# Designing an antibody against a DUF7683 domain

The surface this antibody Fv covers is a stretch of strands and adjoining loops, with acidic side chains scattered among aromatic and aliphatic ones. It belongs to a DUF7683 domain-containing protein from Pyrinomonadaceae bacterium. Every structure and binding effect here is computed, not measured.

Target: MSNSQITETISATPGVALVERVMTVFDNETERLVTEYPLDSFDLKDFKHQFAVTDDDDPLMYNVYPVAPKDGGFVSKYLNGEVVFDFDKNAYFIECYDAG

Starting Fv: VH: DVQLVESGGGLVQPGGSRKLSCAASGFDDGDDRMHWVRQAPEMGLEWVAYIRQLKGRIYYGDTVKGRFTISRDNPKNTLFLQMTSLRSEDTAMYYCARYDNENRRRGRIFEYWGQGTSVTVSS VL: NIMLTQSPSSLAVSAGERVTMSCKSTQSLFNNFYGRNSQAWYQQKPGQSPKLLIYWASTRYSGVPDRFTGSGSGTDFTLTINSVQPEDLAVYYCHQSFLGNTFGGGTKLEIK

A model of the two together, with the target as the first chain:
Amino acid sequence: MSNSQITETISATPGVALVERVMTVFDNETERLVTEYPLDSFDLKDFKHQFAVTDDDDPLMYNVYPVAPKDGGFVSKYLNGEVVFDFDKNAYFIECYDAG
Amino acid sequence: DVQLVESGGGLVQPGGSRKLSCAASGFDDGDDRMHWVRQAPEMGLEWVAYIRQLKGRIYYGDTVKGRFTISRDNPKNTLFLQMTSLRSEDTAMYYCARYDNENRRRGRIFEYWGQGTSVTVSS
Amino acid sequence: NIMLTQSPSSLAVSAGERVTMSCKSTQSLFNNFYGRNSQAWYQQKPGQSPKLLIYWASTRYSGVPDRFTGSGSGTDFTLTINSVQPEDLAVYYCHQSFLGNTFGGGTKLEIK
């Protein structure tokens, strides 16, 4: 029941492509992807404000945006489960994938 | 070495069903994405679906949504495409293809392709 | 959806000639964080699977001869083959992965 509803609840605004919003985690030494976390409660307006994204540049926030230490508290509100940021070890990014 | 081998194609009637397989080997650790891409005769390439290994997230192209089901058997490292309600426009060569999840340096590109398996939907 | 339009649909040249082909996207493929375009070119020789040639719009994949050059940014991309060889007979596909996966209709290259 709950897991089968995830795709429907991630659905984008009408008139735009369905997308998955995630935070990716990369190891600073190897530069390889460690993991990624869905941003199931992603709010476009709040994320654009936090990351200073303008409508002229990226109206639907499809680009990649680094998560700085100052952004960690904000992003934590949208992560399932507990994620402990370790910016010395990892780099974190807000990314968007086509969901279908 | 990464190796992708598709099988399960053949002739099928409209409205029929068919299950394709892609045997994969040589994958790196981490979260990867396996894709189906198809090519109708004398036509271009069309992305069909993908599935992620670690979290099992699944996505479909608009033309196949509701009719095709992608799945994988992780112990066997095998990707499947279950096709139902087949139409003549589903006639195509079906390729298994893969991003390298460790390819942040290369982006999201189809680095590896299988040889394809042919599906013909004809009365 | 992001659509890609390739032109010309086909062309024929003599070996040794220079060839250019175009890909246009309905929206920008530029990633402002990476400073790169999520655009690639694939080569498909007769009877074969596609093979990656160019990624990030202009970076040659390993083993691709230097006669293949990708260029462009944003919505307009070009593949150039300097001094075409007989083995370059193929269809060339433009691909975007900025959002989802879209292929262009292809440009068929024939060698006279």

Numbering is sequential along each chain. Each design is built on, and compared with, the working design, meaning the best so far.

## The central and flanking loops

With heavy-chain Y59->I/N101->P and light-chain Y34->L/L99->N, the predicted hold on the target loosens. Heavy-chain Y59 starts out hydrogen-bonded to target E20, and light-chain L99 nestles against target V19, Y62, C96, Y97 and D98. Isoleucine lacks the hydroxyl and asparagine is polar, but the variant has no reliable pose to show which edit matters.

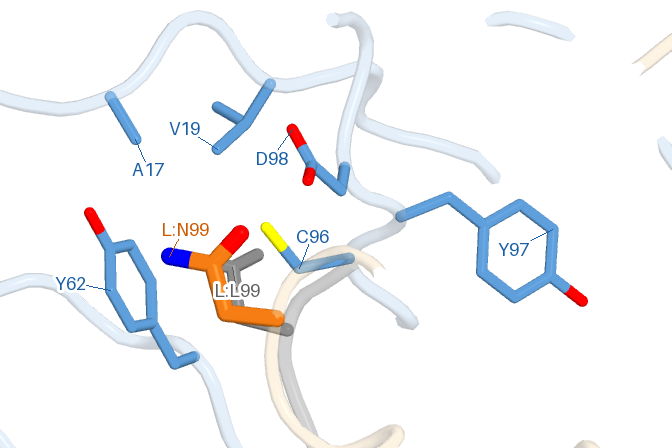
Light-chain L99->N laid onto the earlier pose near target V19, Y62 and Y97, with the old side chain gray, the new one orange and target residues blue. Dashes in these pictures mark polar contacts in a single prediction; the text counts only contacts that most of the models share.

Against the working design, heavy-chain Y50->K/Y59->S/R108->G with light-chain L99->H is predicted to lose on binding. Again the pose is uncertain. Besides replacing the same tyrosine and leucine, this design removes heavy-chain R108's salt bridge to target E95, so there are several suspects.

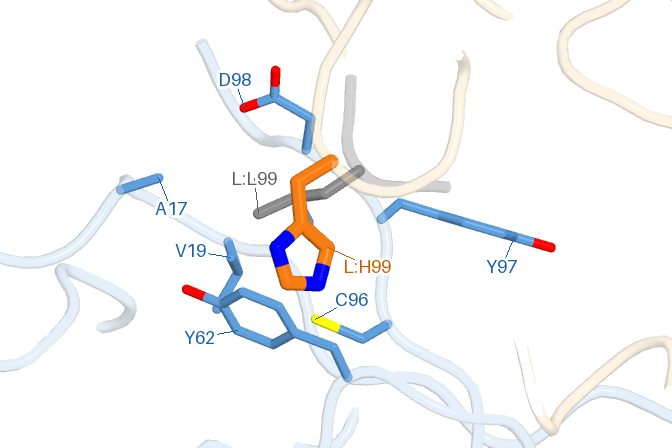
Light-chain L99->H laid onto the earlier pose beside target V19, Y62 and Y97.

The variant with heavy-chain N101->E and light-chain N31->E wins on predicted affinity and becomes the working design. The heavy-chain glutamate grazes target R32 instead of L33, perhaps a favorable charge pairing, while the light-chain one only brushes target N63. Heavy-chain L54 settles against target L33 and T35, but heavy-chain R33 loses its salt bridge to target E36. These contacts don't clearly explain the gain.

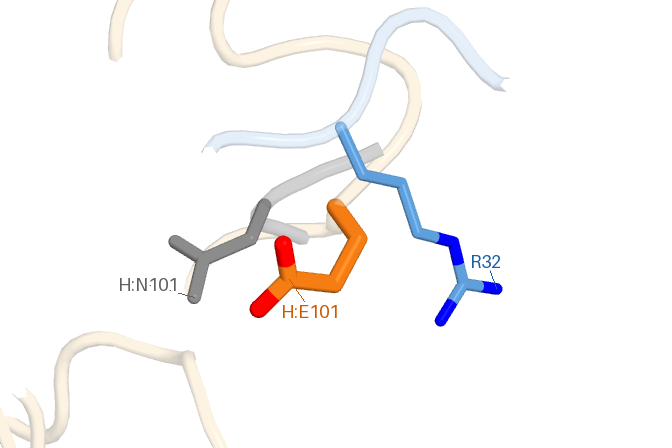
Heavy-chain N101->E near target R32, with the old binder laid onto the new pose.

## Around target E36 and Y97

The binder bearing heavy-chain R52->N and light-chain Y34->F is expected to stick about as well as the working design, which stays. Heavy-chain R52 makes a salt bridge to target E36 and a hydrogen bond to target Y97; asparagine keeps just a hydrogen bond to E36. The pose shifts and the light-chain ring moves from target V64 to F93, so new contacts may offset the loss.

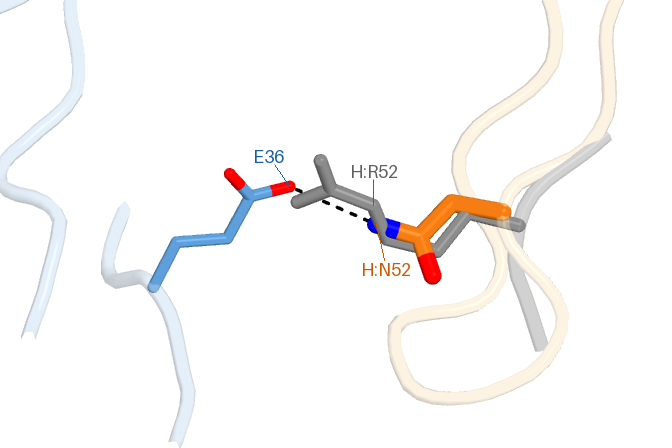
Heavy-chain R52->N beside target E36, with the old binder laid onto the new pose.

Modelled binding strength for heavy-chain R33->E with light-chain L99->V seems far lower. The arginine's hydrogen bond and packing with target Y97 vanish, and the shorter valine retains only target Y62 and D98. The pose moves, breaking the bridge from heavy-chain R108 to target E95. Adding an acid near this acidic surface may compound the lost packing.

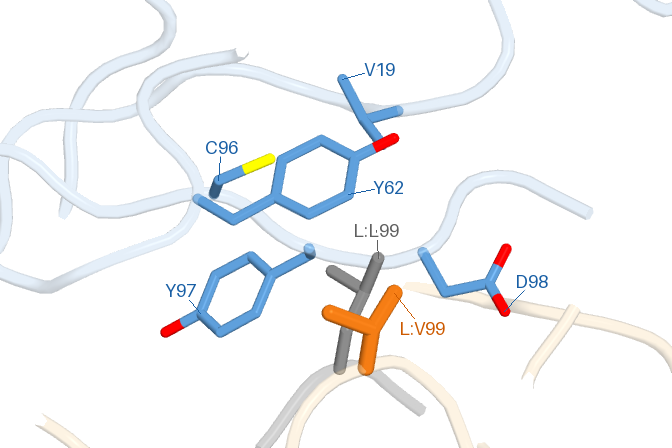
Light-chain L99->V among target V19, Y62, C96, Y97 and D98.

With heavy-chain R52->T and light-chain L99->R, the computed hold loosens sharply. Threonine scarcely reaches target E36. The new arginine hydrogen-bonds to the backbone of target Y62 but gives up V19, C96 and Y97, suggesting that a charged group suits this largely nonpolar patch poorly. In the shifted pose, light-chain N32 also lets go of target N63.

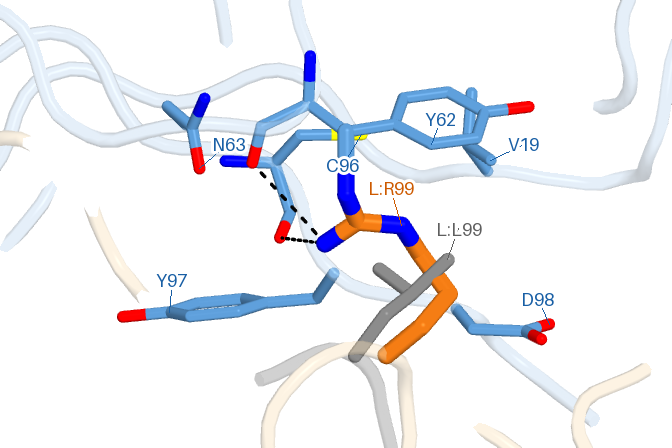
Light-chain L99->R beside target V19, Y62, N63 and Y97.

## CDR-H2 and the neighboring CDR-L3

Heavy-chain D31->S/Y50->F/L54->Q/R57->G likely loses on binding, going by the prediction. The first two positions contribute little contact before or after. Glycine, however, erases heavy-chain R57's salt bridges to target E20 and E36, and glutamine abandons the leucine's packing with target L33 and T35. Either loss could account for the drop.

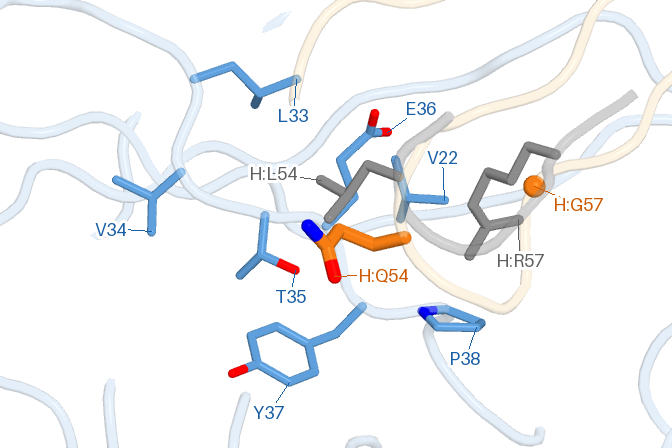
Heavy-chain R57->G and L54->Q near target L33, T35, E36 and P38.

The variant with heavy-chain D31->Y/L54->N/R105->V and light-chain L99->V loses on predicted affinity. The new tyrosine finds target V34, but heavy-chain positions 54 and 105 disengage, the latter from target E31. As the pose shifts, the light-chain valine keeps only target Y62. The added contacts apparently don't repay these losses.

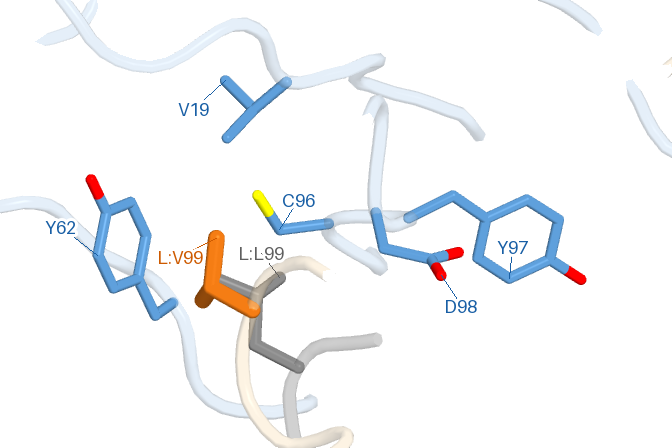
Light-chain L99->V with target V19, Y62, C96, Y97 and D98.

The binder bearing heavy-chain L54->F/R57->S/Y59->E/E102->S is expected to stick far worse. No dependable pose emerges. Removing an arginine that pairs with target E20 and E36, while putting a glutamate where tyrosine bonds to E20, plausibly trades attraction for repulsion.

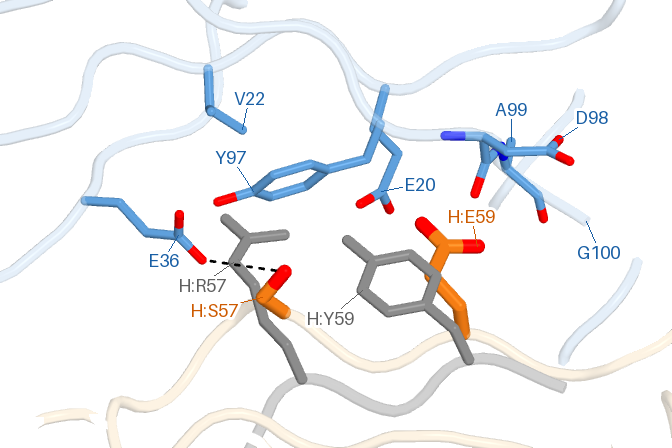
Heavy-chain Y59->E and R57->S near target E20, E36 and Y97.

Predicted binding strength for heavy-chain Y50->L with light-chain L99->I seems lower. Neither heavy-chain residue makes steady contact, while isoleucine keeps the leucine's partners except target V19. Leucine's shape may matter here, although the heavy-chain edit could act indirectly.

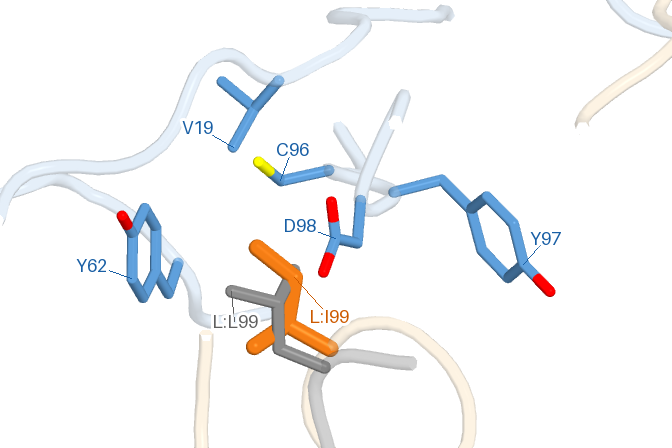
Light-chain L99->I against target Y62, C96, Y97 and D98, with V19 nearby.

With heavy-chain R52->S alone, the modelled hold loosens. Serine barely reaches target E36 and loses Y97, and the shifted pose pulls heavy-chain L54 off target L33 and T35. This isolates position 52: a firm polar contact with E36, which asparagine keeps but serine and threonine lack, appears to matter.

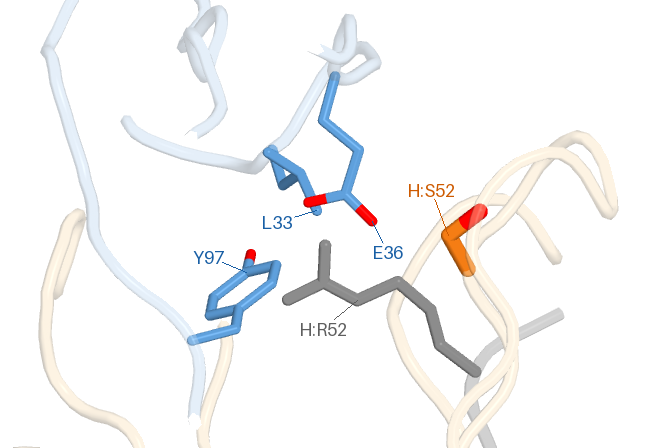
Heavy-chain R52->S near target L33, E36 and Y97.

Against the working design, heavy-chain K55->R is predicted to win on binding, and it is carried forward. Lysine only skims target T35, E36 and Y37, whereas arginine forms salt bridges to E20 and E36 and rests against P38. Its broad guanidinium group seems better at spanning the two acids, even though heavy-chain R57 gives up its own bridge to E36.

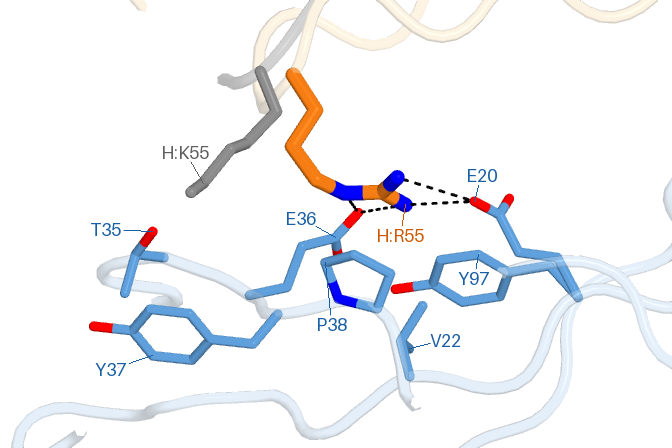
Heavy-chain K55->R beside target E20, E36 and P38.

## CDR-H3, CDR-L1 and the adjoining loops

The variant with heavy-chain R33->N/L54->V/E102->D and light-chain F33->Y wins on computed affinity and becomes the working design. Heavy-chain R33 is by now hardly touching the target, so replacing it costs little contact. Valine preserves packing with target L33, T35 and E36, as tyrosine does with target P66 and F93. Aspartate swaps a salt bridge to target R32 for packing and a backbone-to-backbone hydrogen bond with L33. That could help, but no edit can be credited alone.

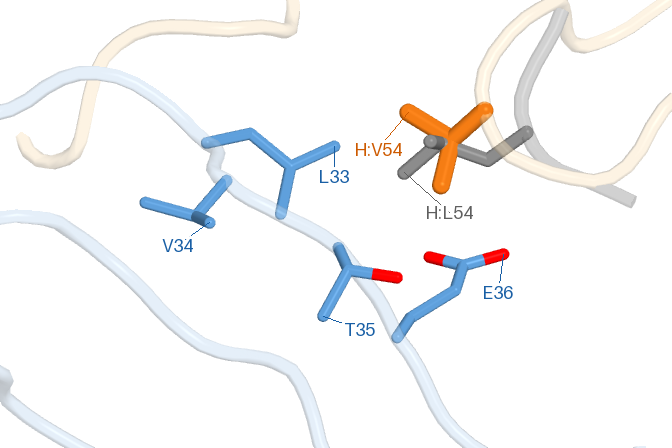
Heavy-chain L54->V alongside target L33, V34, T35 and E36.

The binder bearing heavy-chain Y99->E and light-chain Y34->K is expected to stick worse. Lysine loses the ring's contact with target V64. Heavy-chain position 99 has no steady target contact either way, yet heavy-chain D102 comes away from target L33, hinting at a disturbed CDR-H3.

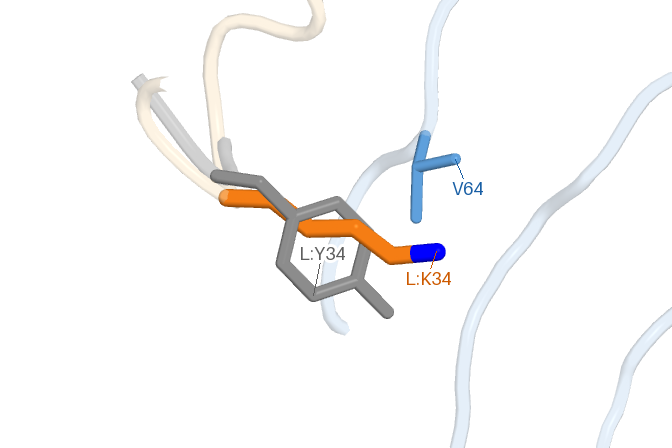
Light-chain Y34->K near target V64.

Predicted binding strength for heavy-chain R52->E/Y59->H seems lower. Glutamate puts a like charge next to target E36 in place of a salt bridge. Histidine bonds to the backbone of target D98 but loses the tyrosine's contacts with E20 and Y97. Both changes plausibly weaken the grip on the acidic patch.

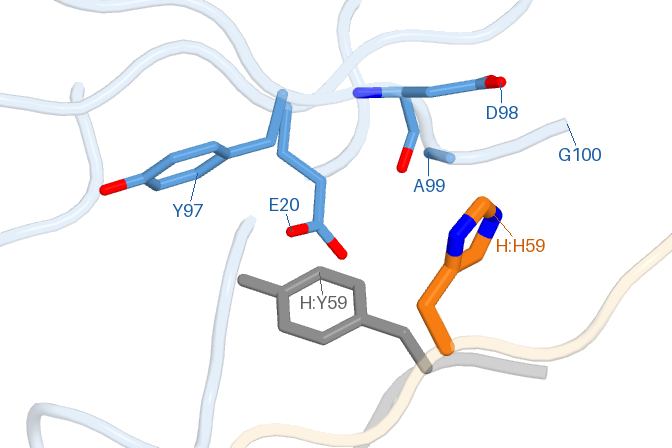
Heavy-chain Y59->H near target E20, Y97, D98 and A99.

With heavy-chain R106->S, the modelled hold is essentially unchanged, and the working design stays. Serine drops a salt bridge to target E95, perhaps cheaply because heavy-chain R108 also pairs with that acid.

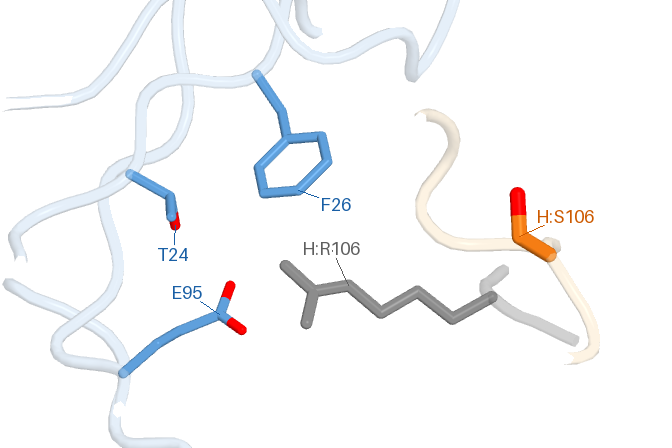
Heavy-chain R106->S near target T24, F26 and E95.

## The whole interface

The best design overall carries heavy-chain R33->N/L54->V/K55->R/N101->E/E102->D and light-chain N31->E/F33->Y. It is predicted to bind far better than the starting Fv, with a confidently modelled interface.

Final Fv: VH: DVQLVESGGGLVQPGGSRKLSCAASGFDDGDDNMHWVRQAPEMGLEWVAYIRQVRGRIYYGDTVKGRFTISRDNPKNTLFLQMTSLRSEDTAMYYCARYDEDNRRRGRIFEYWGQGTSVTVSS VL: NIMLTQSPSSLAVSAGERVTMSCKSTQSLFENYYGRNSQAWYQQKPGQSPKLLIYWASTRYSGVPDRFTGSGSGTDFTLTINSVQPEDLAVYYCHQSFLGNTFGGGTKLEIK

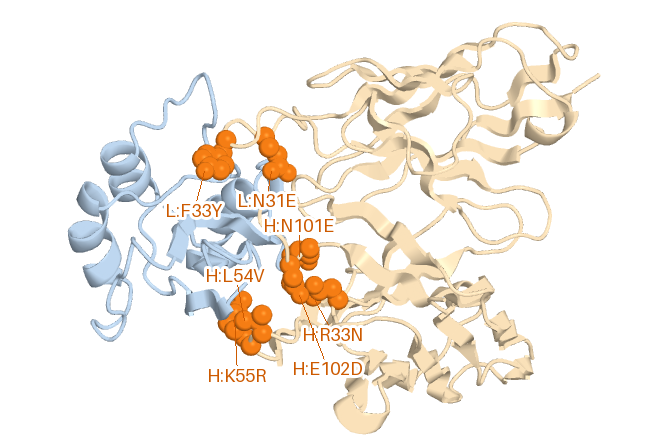
The final complex, with the target pale blue, the binder pale orange and side chains that differ from the start as orange spheres.

## What the target wants

The predictions favor arginines facing target E20 and E36, at heavy-chain 52, 55 and 57, with heavy-chain Y59 adding a hydrogen bond to E20. Single edits support arginine at 52 and 55, though asparagine at 52 ties in one combination. In CDR-H3, arginines meet target E31 and E95, but heavy-chain R106 looks dispensable.

For packing, they favor leucine at light-chain 99, against target V19, Y62 and C96 through D98. Every design replacing it fares worse, although always alongside other edits. Leucine or valine suits heavy-chain 54 beside target L33 and T35, and aromatic rings suit light-chain 33 and 34 near target V64, P66 and F93.

The predictions argue against acids facing E20 or E36, serine or threonine at heavy-chain 52, and polar or charged replacements at the nonpolar contacts.